A leucine on a helix of the target, a BLUF domain-containing protein from Polynucleobacter, stood out at this site, with a methionine one turn further along. The starting minibinder met the pair with a β-sheet and a helix. Every structure and outcome described here was computed by a predictive model, and binding was never measured.

Target sequence: MSKSQLISVSYISKATQDMGVLALMRLTDQAAQLNQKLGLSGVLFYENQHFGQILEGPRTEVMTIWEKIQRDPRHQQVRLLKLEEIEKRSFPAWSMRFFLAKEIIAKMPSLTGVLDGLPEHDVELLRLMRSAAE

Starting binder sequence: QKYKEDNIHEIYNPETNIRIEIRFREDPNGNNIRLYIRIYRPDDDGKSSQELLEAEVEYDDEVEKKLDDLLDRILDGDDEALEELEELAKQ

The two are predicted to dock like this:
């Protein structure tokens, strides 16, 4: 059924205020609880006052959450990077996984130039978020 | 990759080899949030560790920025920040 079709939404946005790691962890806890109930999965990235997120799951639930994300006052300048139908999830293990830049830079030192170039490097950021989940 | 246990967040700085594990816990009435913090240096094999601090602190929006500052400084190896966190946990 089209309602159960798996889709993926990816976006970048700018935080309205810089967020500390504890606030980000609490946000991801709340997102993970809701995502688990709705059958959603995903990853969240934060760096240089920008969010990046990939959200996966059944179309109806993803689109419902995507509308809430666009209205969330914690960020602005929300830009959809990709919306696509998918055959299988990229992040089935995580209702929501948060990444810090320090954690990713240690694994992929070439990321530093991409982070400094946000938002202009949004496509490369999306690629790196996908690879970090592997 | 194995599933992570519920409620545990990790951050790690490979330059200092310091890992911080954080867990949020709310009481049944929902008004009190406690933060359980474990700070350690994992050994090369990942099976043992040098424990630096285990702390439990009351968590709210007013203390959040101070805790963020302390954790960032601890990740960078600042021993004064570690002592400050320990003192905060006694309150």
């Amino acid at each position: 059924m089209s309602k159960s079709q798996l889709i993926s939404v990816s976006y970048i946005s700018k935080a309205t205020q810089d967020m500390g790691v504890l606030a980000l962890m609490r946000l991801t806890d709340q997102a993970a609880q809701l995502n688990q109930k709705l059958g959603l999965s995903g990853v969240l990235f934060y760096e240089n006052q920008h969010f990046g997120q990939i959200l996966e799951g059944p179309r109806t639930e993803v689109m419902t959450i995507w509308e809430k994300i666009q209205r969330d006052p914690r960020h602005q300048q929300v830009r959809l990077l990709k919306l696509e139908e998918i055959e299988k999830r990229s992040f089935p293990a995580w209702s929501m996984r948060f990444f810090l830049a320090k954690e990713i830079i240690a694994k992929m030192p070439s990321l530093t130039g991409v982070l400094d170039g946000l938002p202009e490097h949004d496509v490369e950021l999306l690629r790196l978020m996908r690879s970090a989940a592997e | 990759q194995k599933y992570k246990e519920d409620n545990i967040h990790e951050i790690y700085n490979p330059e200092t080899n310091i890992r911080i594990e954080i867990r949020f816990r709310e009481d049944p009435n929902g008004n009190n949030i406690r933060l359980y913090i474990r700070i350690y240096r994992p050994d090369d094999d990942g099976k043992s560790s040098q424990e630096l601090l285990e702390a439990e602190v009351e968590y709210d929006d007013e203390v959040e920025k101070k805790l963020d500052d302390l954790l960032d400084r601890i990740l960078d190896g600042d021993d004064e920040a570690l002592e400050e966190l320990e003192e905060l946990a006694k309150q």

That leucine, target L22, was surrounded by binder F24, L35, Y59, L67 and L71, while target M25 lay against binder H9, I11, I22 and F24. On the binder's helix, D68 hydrogen-bonded to the backbone of target V21 and L22, and D72 and D76 formed salt bridges with target K102. All mutations were in the binder, each mutant being built on the running best and compared with it.

Y3→M/F24→N/L67→W/D68→L was predicted to weaken binding greatly. Binder F24, on the second strand, had covered target L22, M25 and R26, and the mutant could not be placed reliably. A small polar asparagine would cover less, and leucine cannot accept the hydrogen bonds of D68, but no single cause was isolated.

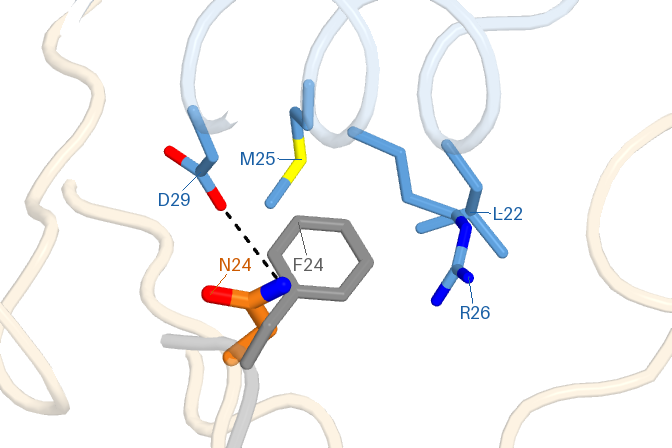
F24→N, with the old side chain in gray, the new one in orange and target L22, M25, R26 and D29 in blue. Dashes in these pictures mark polar contacts in a single prediction; only those that persist from model to model count as bonds in the text.

F24→L/D76→A came out behind in the prediction, with no dependable pose. Leucine kept binder position 24 nonpolar but lacked the broad ring, and alanine could not retain the salt bridge to target K102. Either loss may have mattered.

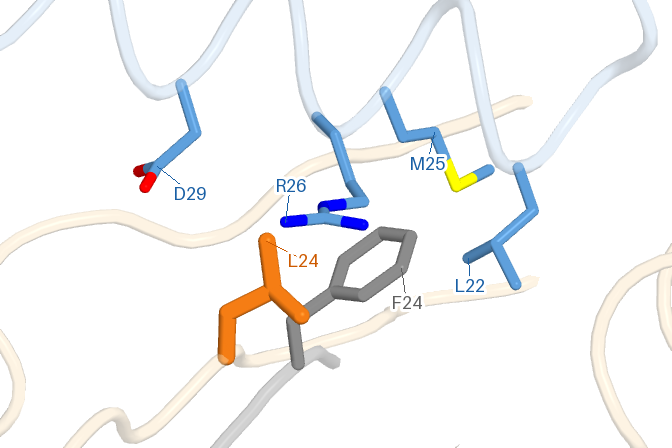
F24→L beside target L22, M25, R26 and D29.

E10→I/F24→V/L67→K/L75→Y was expected to hurt, and its placement was uncertain. Binder E10 and L75 had made no steady contacts, so the likelier causes were the smaller side chain at 24 and a charged lysine where L67 had touched target L22.

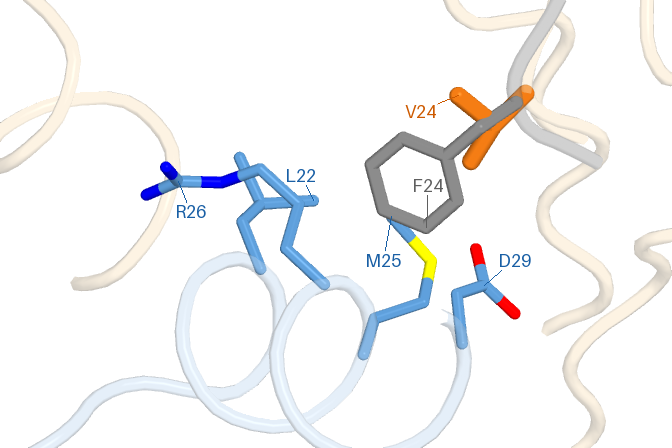
F24→V with target L22, M25, R26 and D29.

F24→L/L35→F/Y59→F/D72→N was inferior by the score. It reshaped the strand residues around target L22 and removed a charge paired with target K102. No trustworthy complex emerged, suggesting that a ring at binder position 35 did not make up for the other changes.

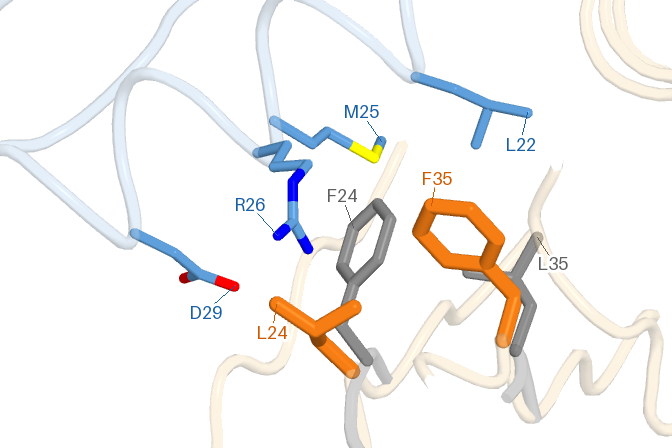
F24→L and L35→F, overlaid on the earlier design's pose, with target L22, M25, R26 and D29.

With E10→Y/I11→E/E26→W/D72→K, the modelled interface deteriorated, leaving no reliable pose. Binder I11, on the first strand, had rested on target V21, M25 and L100, a nonpolar patch where a carboxylate would be costly to bury. Lysine at 72 may also have repelled target K102. Binder E10 and E26 had lacked steady contacts.

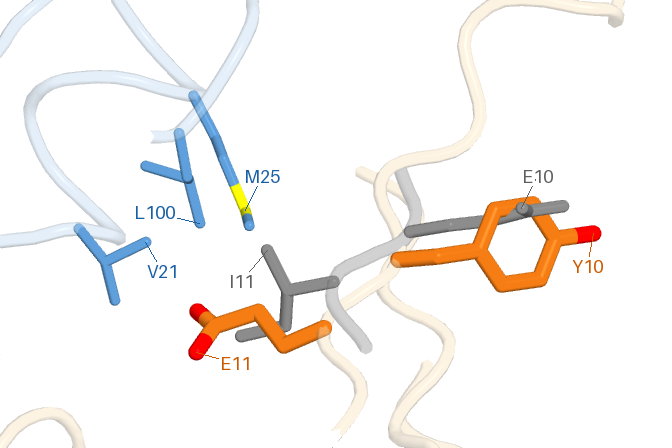
I11→E and E10→Y near target V21, M25 and L100.

L35→K/L71→Y came out far behind in the prediction. Both binder leucines, one on the third strand and one on the helix, had touched target L22. A charge and a bulky ring plausibly spoiled its nonpolar pocket, though the pose was too uncertain to show how.

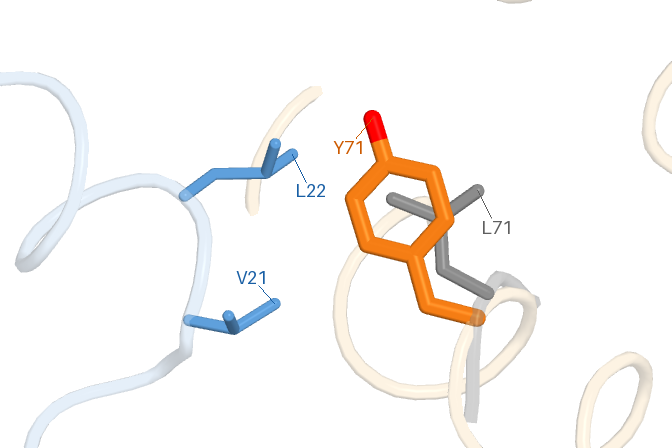
L71→Y, overlaid on the earlier design's pose, with target V21 and L22.

H9→Y/D68→S was predicted to weaken binding. Binder H9 had hydrogen-bonded to target D29 and the backbone of M25. Tyrosine may have been too large there, or serine too short to replace the hydrogen bonds of binder D68; the model settled on no clear arrangement.

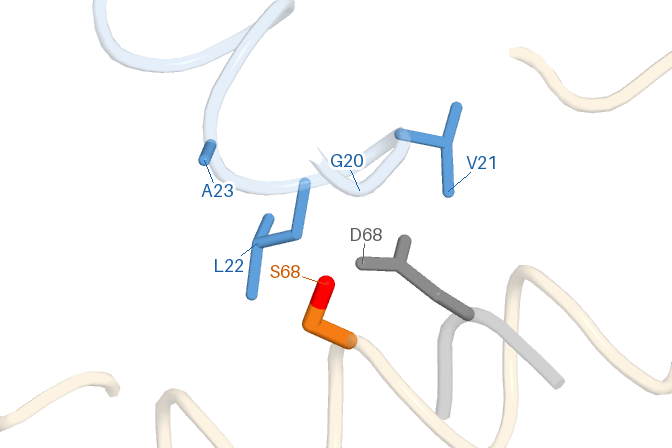
D68→S next to target G20, V21, L22 and A23.

Q1→W/I11→F was expected to hurt badly, and could not be positioned with confidence. Because the binder's terminal Q1 had made no steady contact, suspicion fell on position 11, where a rigid ring might not fit among target V21, M25 and L100.

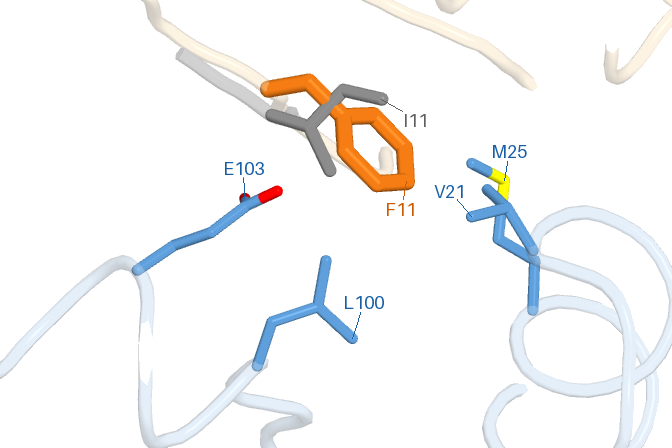
I11→F with target V21, M25, L100 and E103.

E51→L was superior by the score and became the running best. This position on the binder's fourth strand had no steady contact with the target before or after, so the contacts did not explain the gain.

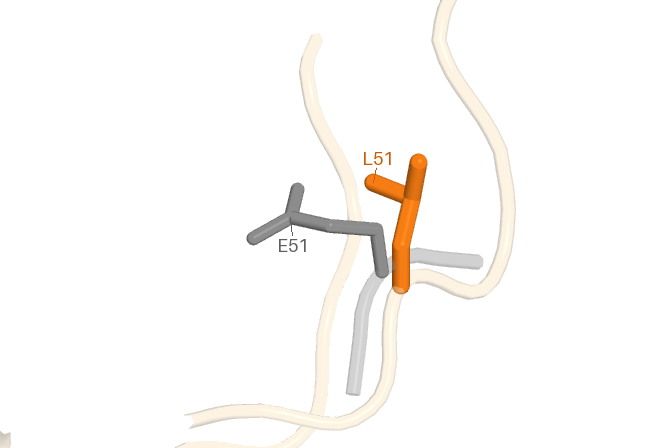
E51→L, with no target residue near enough to draw.

I11→N/F24→Y/L75→V/D76→S was predicted to weaken binding sharply, and gave no credible pose. Binder L75 and D76 had only grazed the target. The likelier trouble was added polarity at I11, facing target V21, M25 and L100, or at F24, facing target L22 and R26.

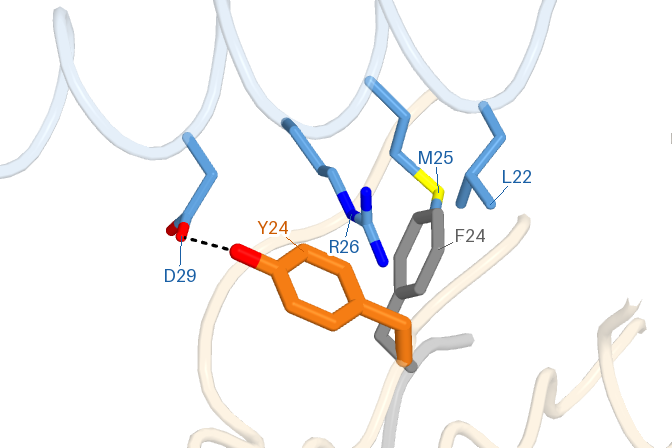
F24→Y alongside target L22, M25, R26 and D29.

Under I22→M/D68→A, the modelled interface deteriorated. Methionine at binder position 22 kept the contact with target M25 but lost L22. Alanine gave up the hydrogen bonds to the backbone of target V21 and L22 and merely brushed them. Either change could have outweighed a new contact between binder H9 and target T28.

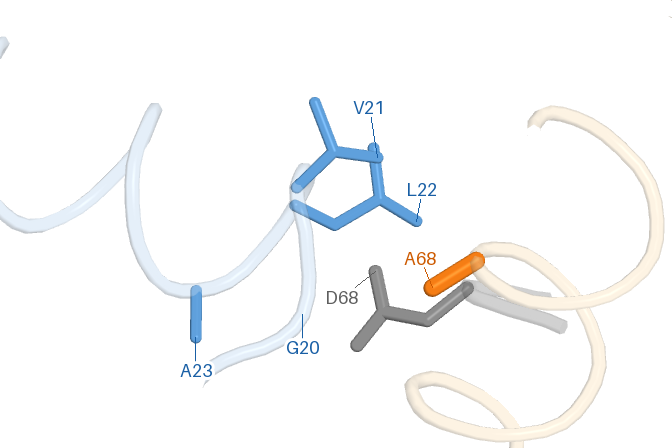
D68→A beside target G20, V21, L22 and A23.

Y12→F came out about level in the prediction and was not kept. Either ring on the binder's first strand only skimmed target K102 and E103, so the hydroxyl appeared to contribute little.

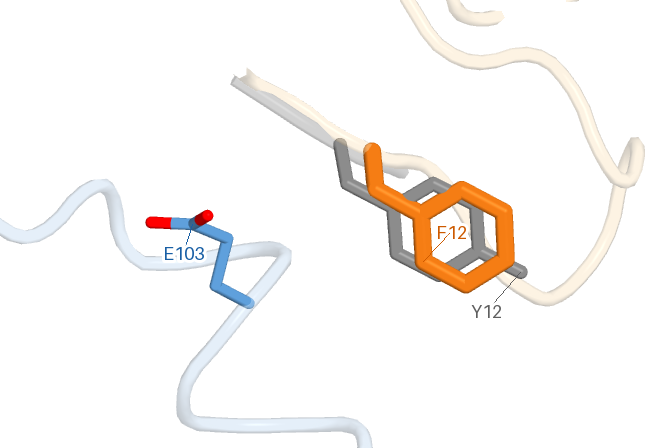
Y12→F near target E103.

H9→V/Q50→R was predicted to strengthen binding greatly, and both mutations were carried forward. Valine lost the hydrogen bond to target D29 but lay against M25, T28 and D29. Binder I11 gained target F98, P14 gained E103 and I20 gained M25, while binder I22 and L35 lost target L22. A compact, strand-favoring valine may have let the sheet settle differently. Binder R50 made no steady contact, but its share was not tested separately.

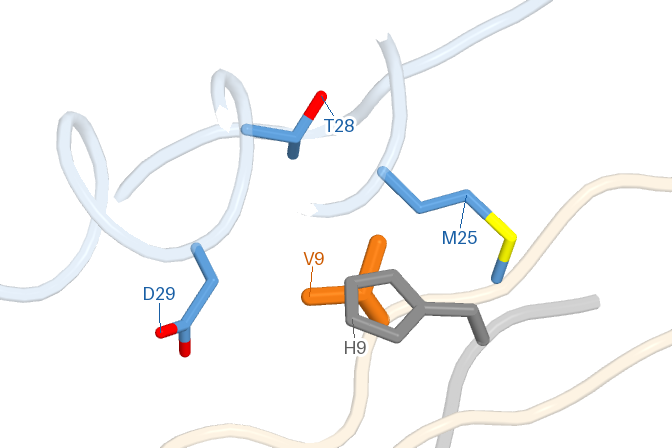
H9→V with target M25, T28 and D29.

I11→L/N13→D/E21→Q/E64→L was inferior by the score. Binder D13 formed a salt bridge with target K102 and L64 reached target L22, but position 11 lost target V21, and binder I20 and position 21 fell away from target M25. Leucine's different branching may have cost more than the new contacts supplied.

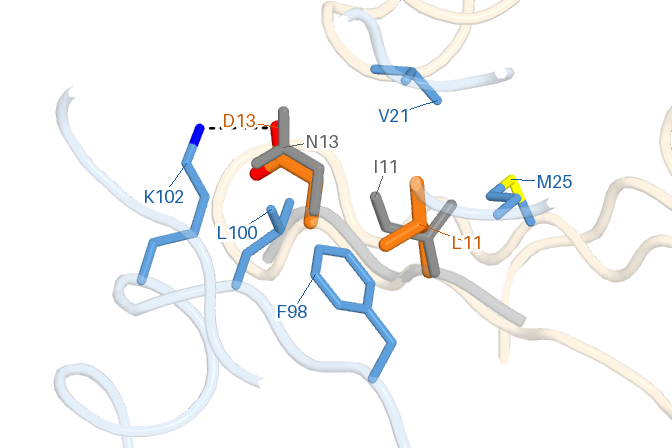
I11→L and N13→D with target V21, M25, F98, L100 and K102.

Y12→F, tried on the newer running best, was expected neither to help nor to hurt. Binder Y12 now rested on target E103, and phenylalanine did the same, suggesting that the ring made the contact. Tyrosine stayed.

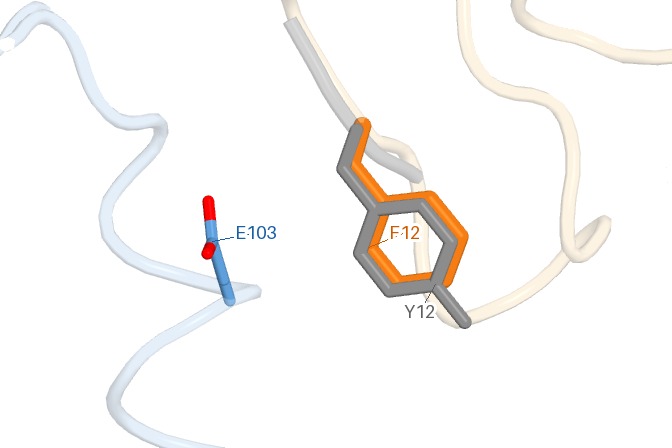
Y12→F beside target E103.

K4→S/V9→H/I11→V/D68→E left predicted binding about unchanged and was not adopted. Binder E68 hydrogen-bonded to the target backbone from G20 to A23, H9 regained its bond to target D29, V11 kept isoleucine's partners, and E10 paired with target R97. Against that, binder position 4 lost its hydrogen bond to target Q33, positions 9 and 20 lost target M25, and D72 lost target V21. Gains and losses may have cancelled.

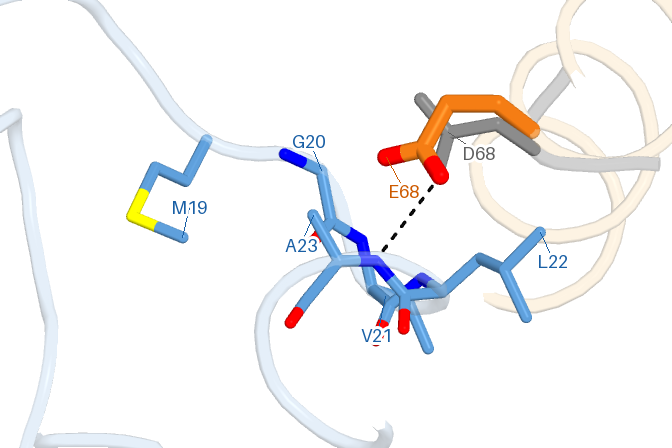
D68→E with target M19, G20, V21, L22 and A23.

D68→A/L75→R came out far behind in the prediction, without a reliable pose. Alanine removed the group that had bonded to the target backbone, and arginine put a charge where binder L75 had grazed the nonpolar target V21 and L100. The combination may have unsettled the helix's footing.

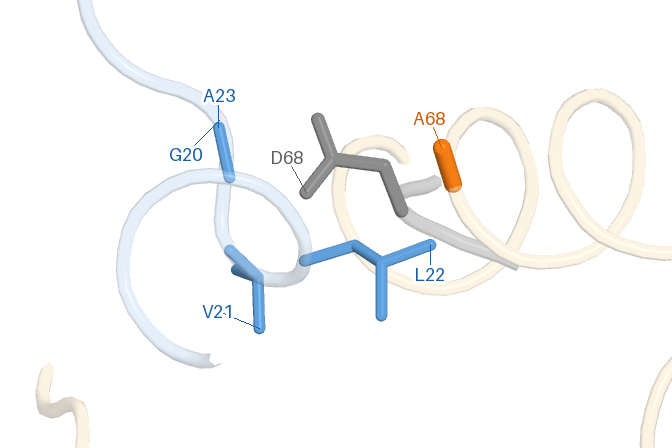
D68→A near target G20, V21, L22 and A23.

With E10→A/N13→D/E26→D/D68→A, the modelled interface improved, giving a new running best. Binder D13 formed a salt bridge with target K102, A68 lay against target L22 without the old hydrogen bonds, and L75 closed on target V21. Binder F24 lost target L22, and D72 no longer packed against target V21; A10 barely reached the target and D26 made no steady contact. Both N13→D and D68→A had appeared in losing mutants, so their value probably depended on the accompanying changes.

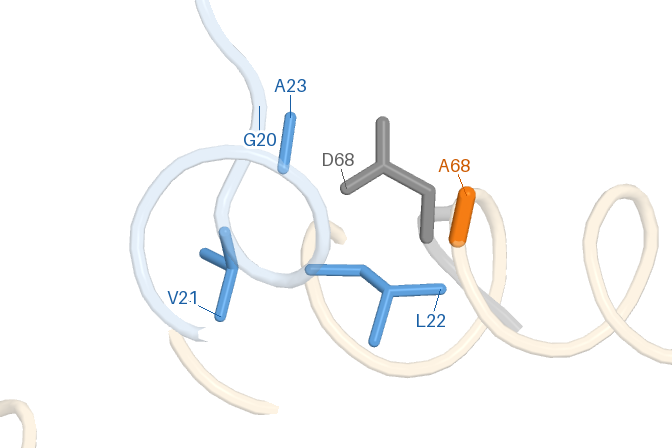
D68→A with target G20, V21, L22 and A23.

This mutant was the best overall. It carried H9→V/E10→A/N13→D/E26→D/Q50→R/E51→L/D68→A, had a confidently modelled interface and came out far ahead of the start in the prediction.

Final binder sequence: QKYKEDNIVAIYDPETNIRIEIRFRDDPNGNNIRLYIRIYRPDDDGKSSRLLLEAEVEYDDEVEKKLADLLDRILDGDDEALEELEELAKQ

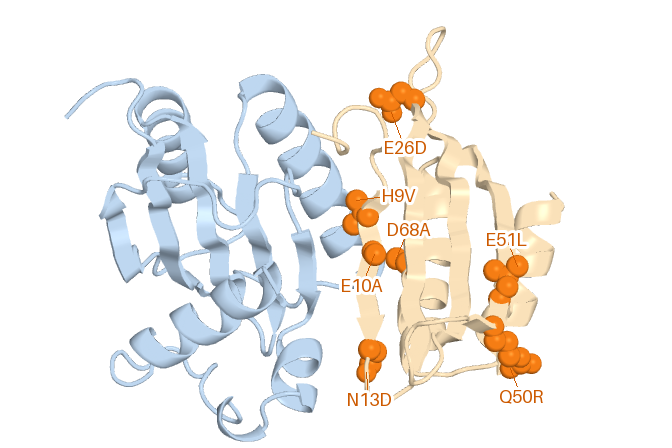
The whole final complex, with the target in pale blue, the binder in pale orange and side chains that differ from the start as orange spheres.

Taken together, the predictions favored nonpolar cover for target V21, L22 and M25. On the binder's sheet, that meant a compact valine at 9, a β-branched side chain at 11 reaching target F98 and L100, isoleucines at 20 and 22, and phenylalanine at 24. Binder Y59, L67, A68 and L71 enclosed target L22, with L71 and L75 against target V21. Position 68 could be an acid bonding to the target backbone or, in some company, alanine; in the final design, binder D72 bonded to the backbone of target V21. At the rim, the favored design set acidic D13 and E15 beside target K102, with P14 and a ring at 12, where tyrosine and phenylalanine had been equivalent, against target E103.

The predictions argued against replacing binder F24, putting polar or aromatic side chains at 11, or introducing positive charge at 35, 67, 72 or 75, although each of these warnings came from mutants with several changes.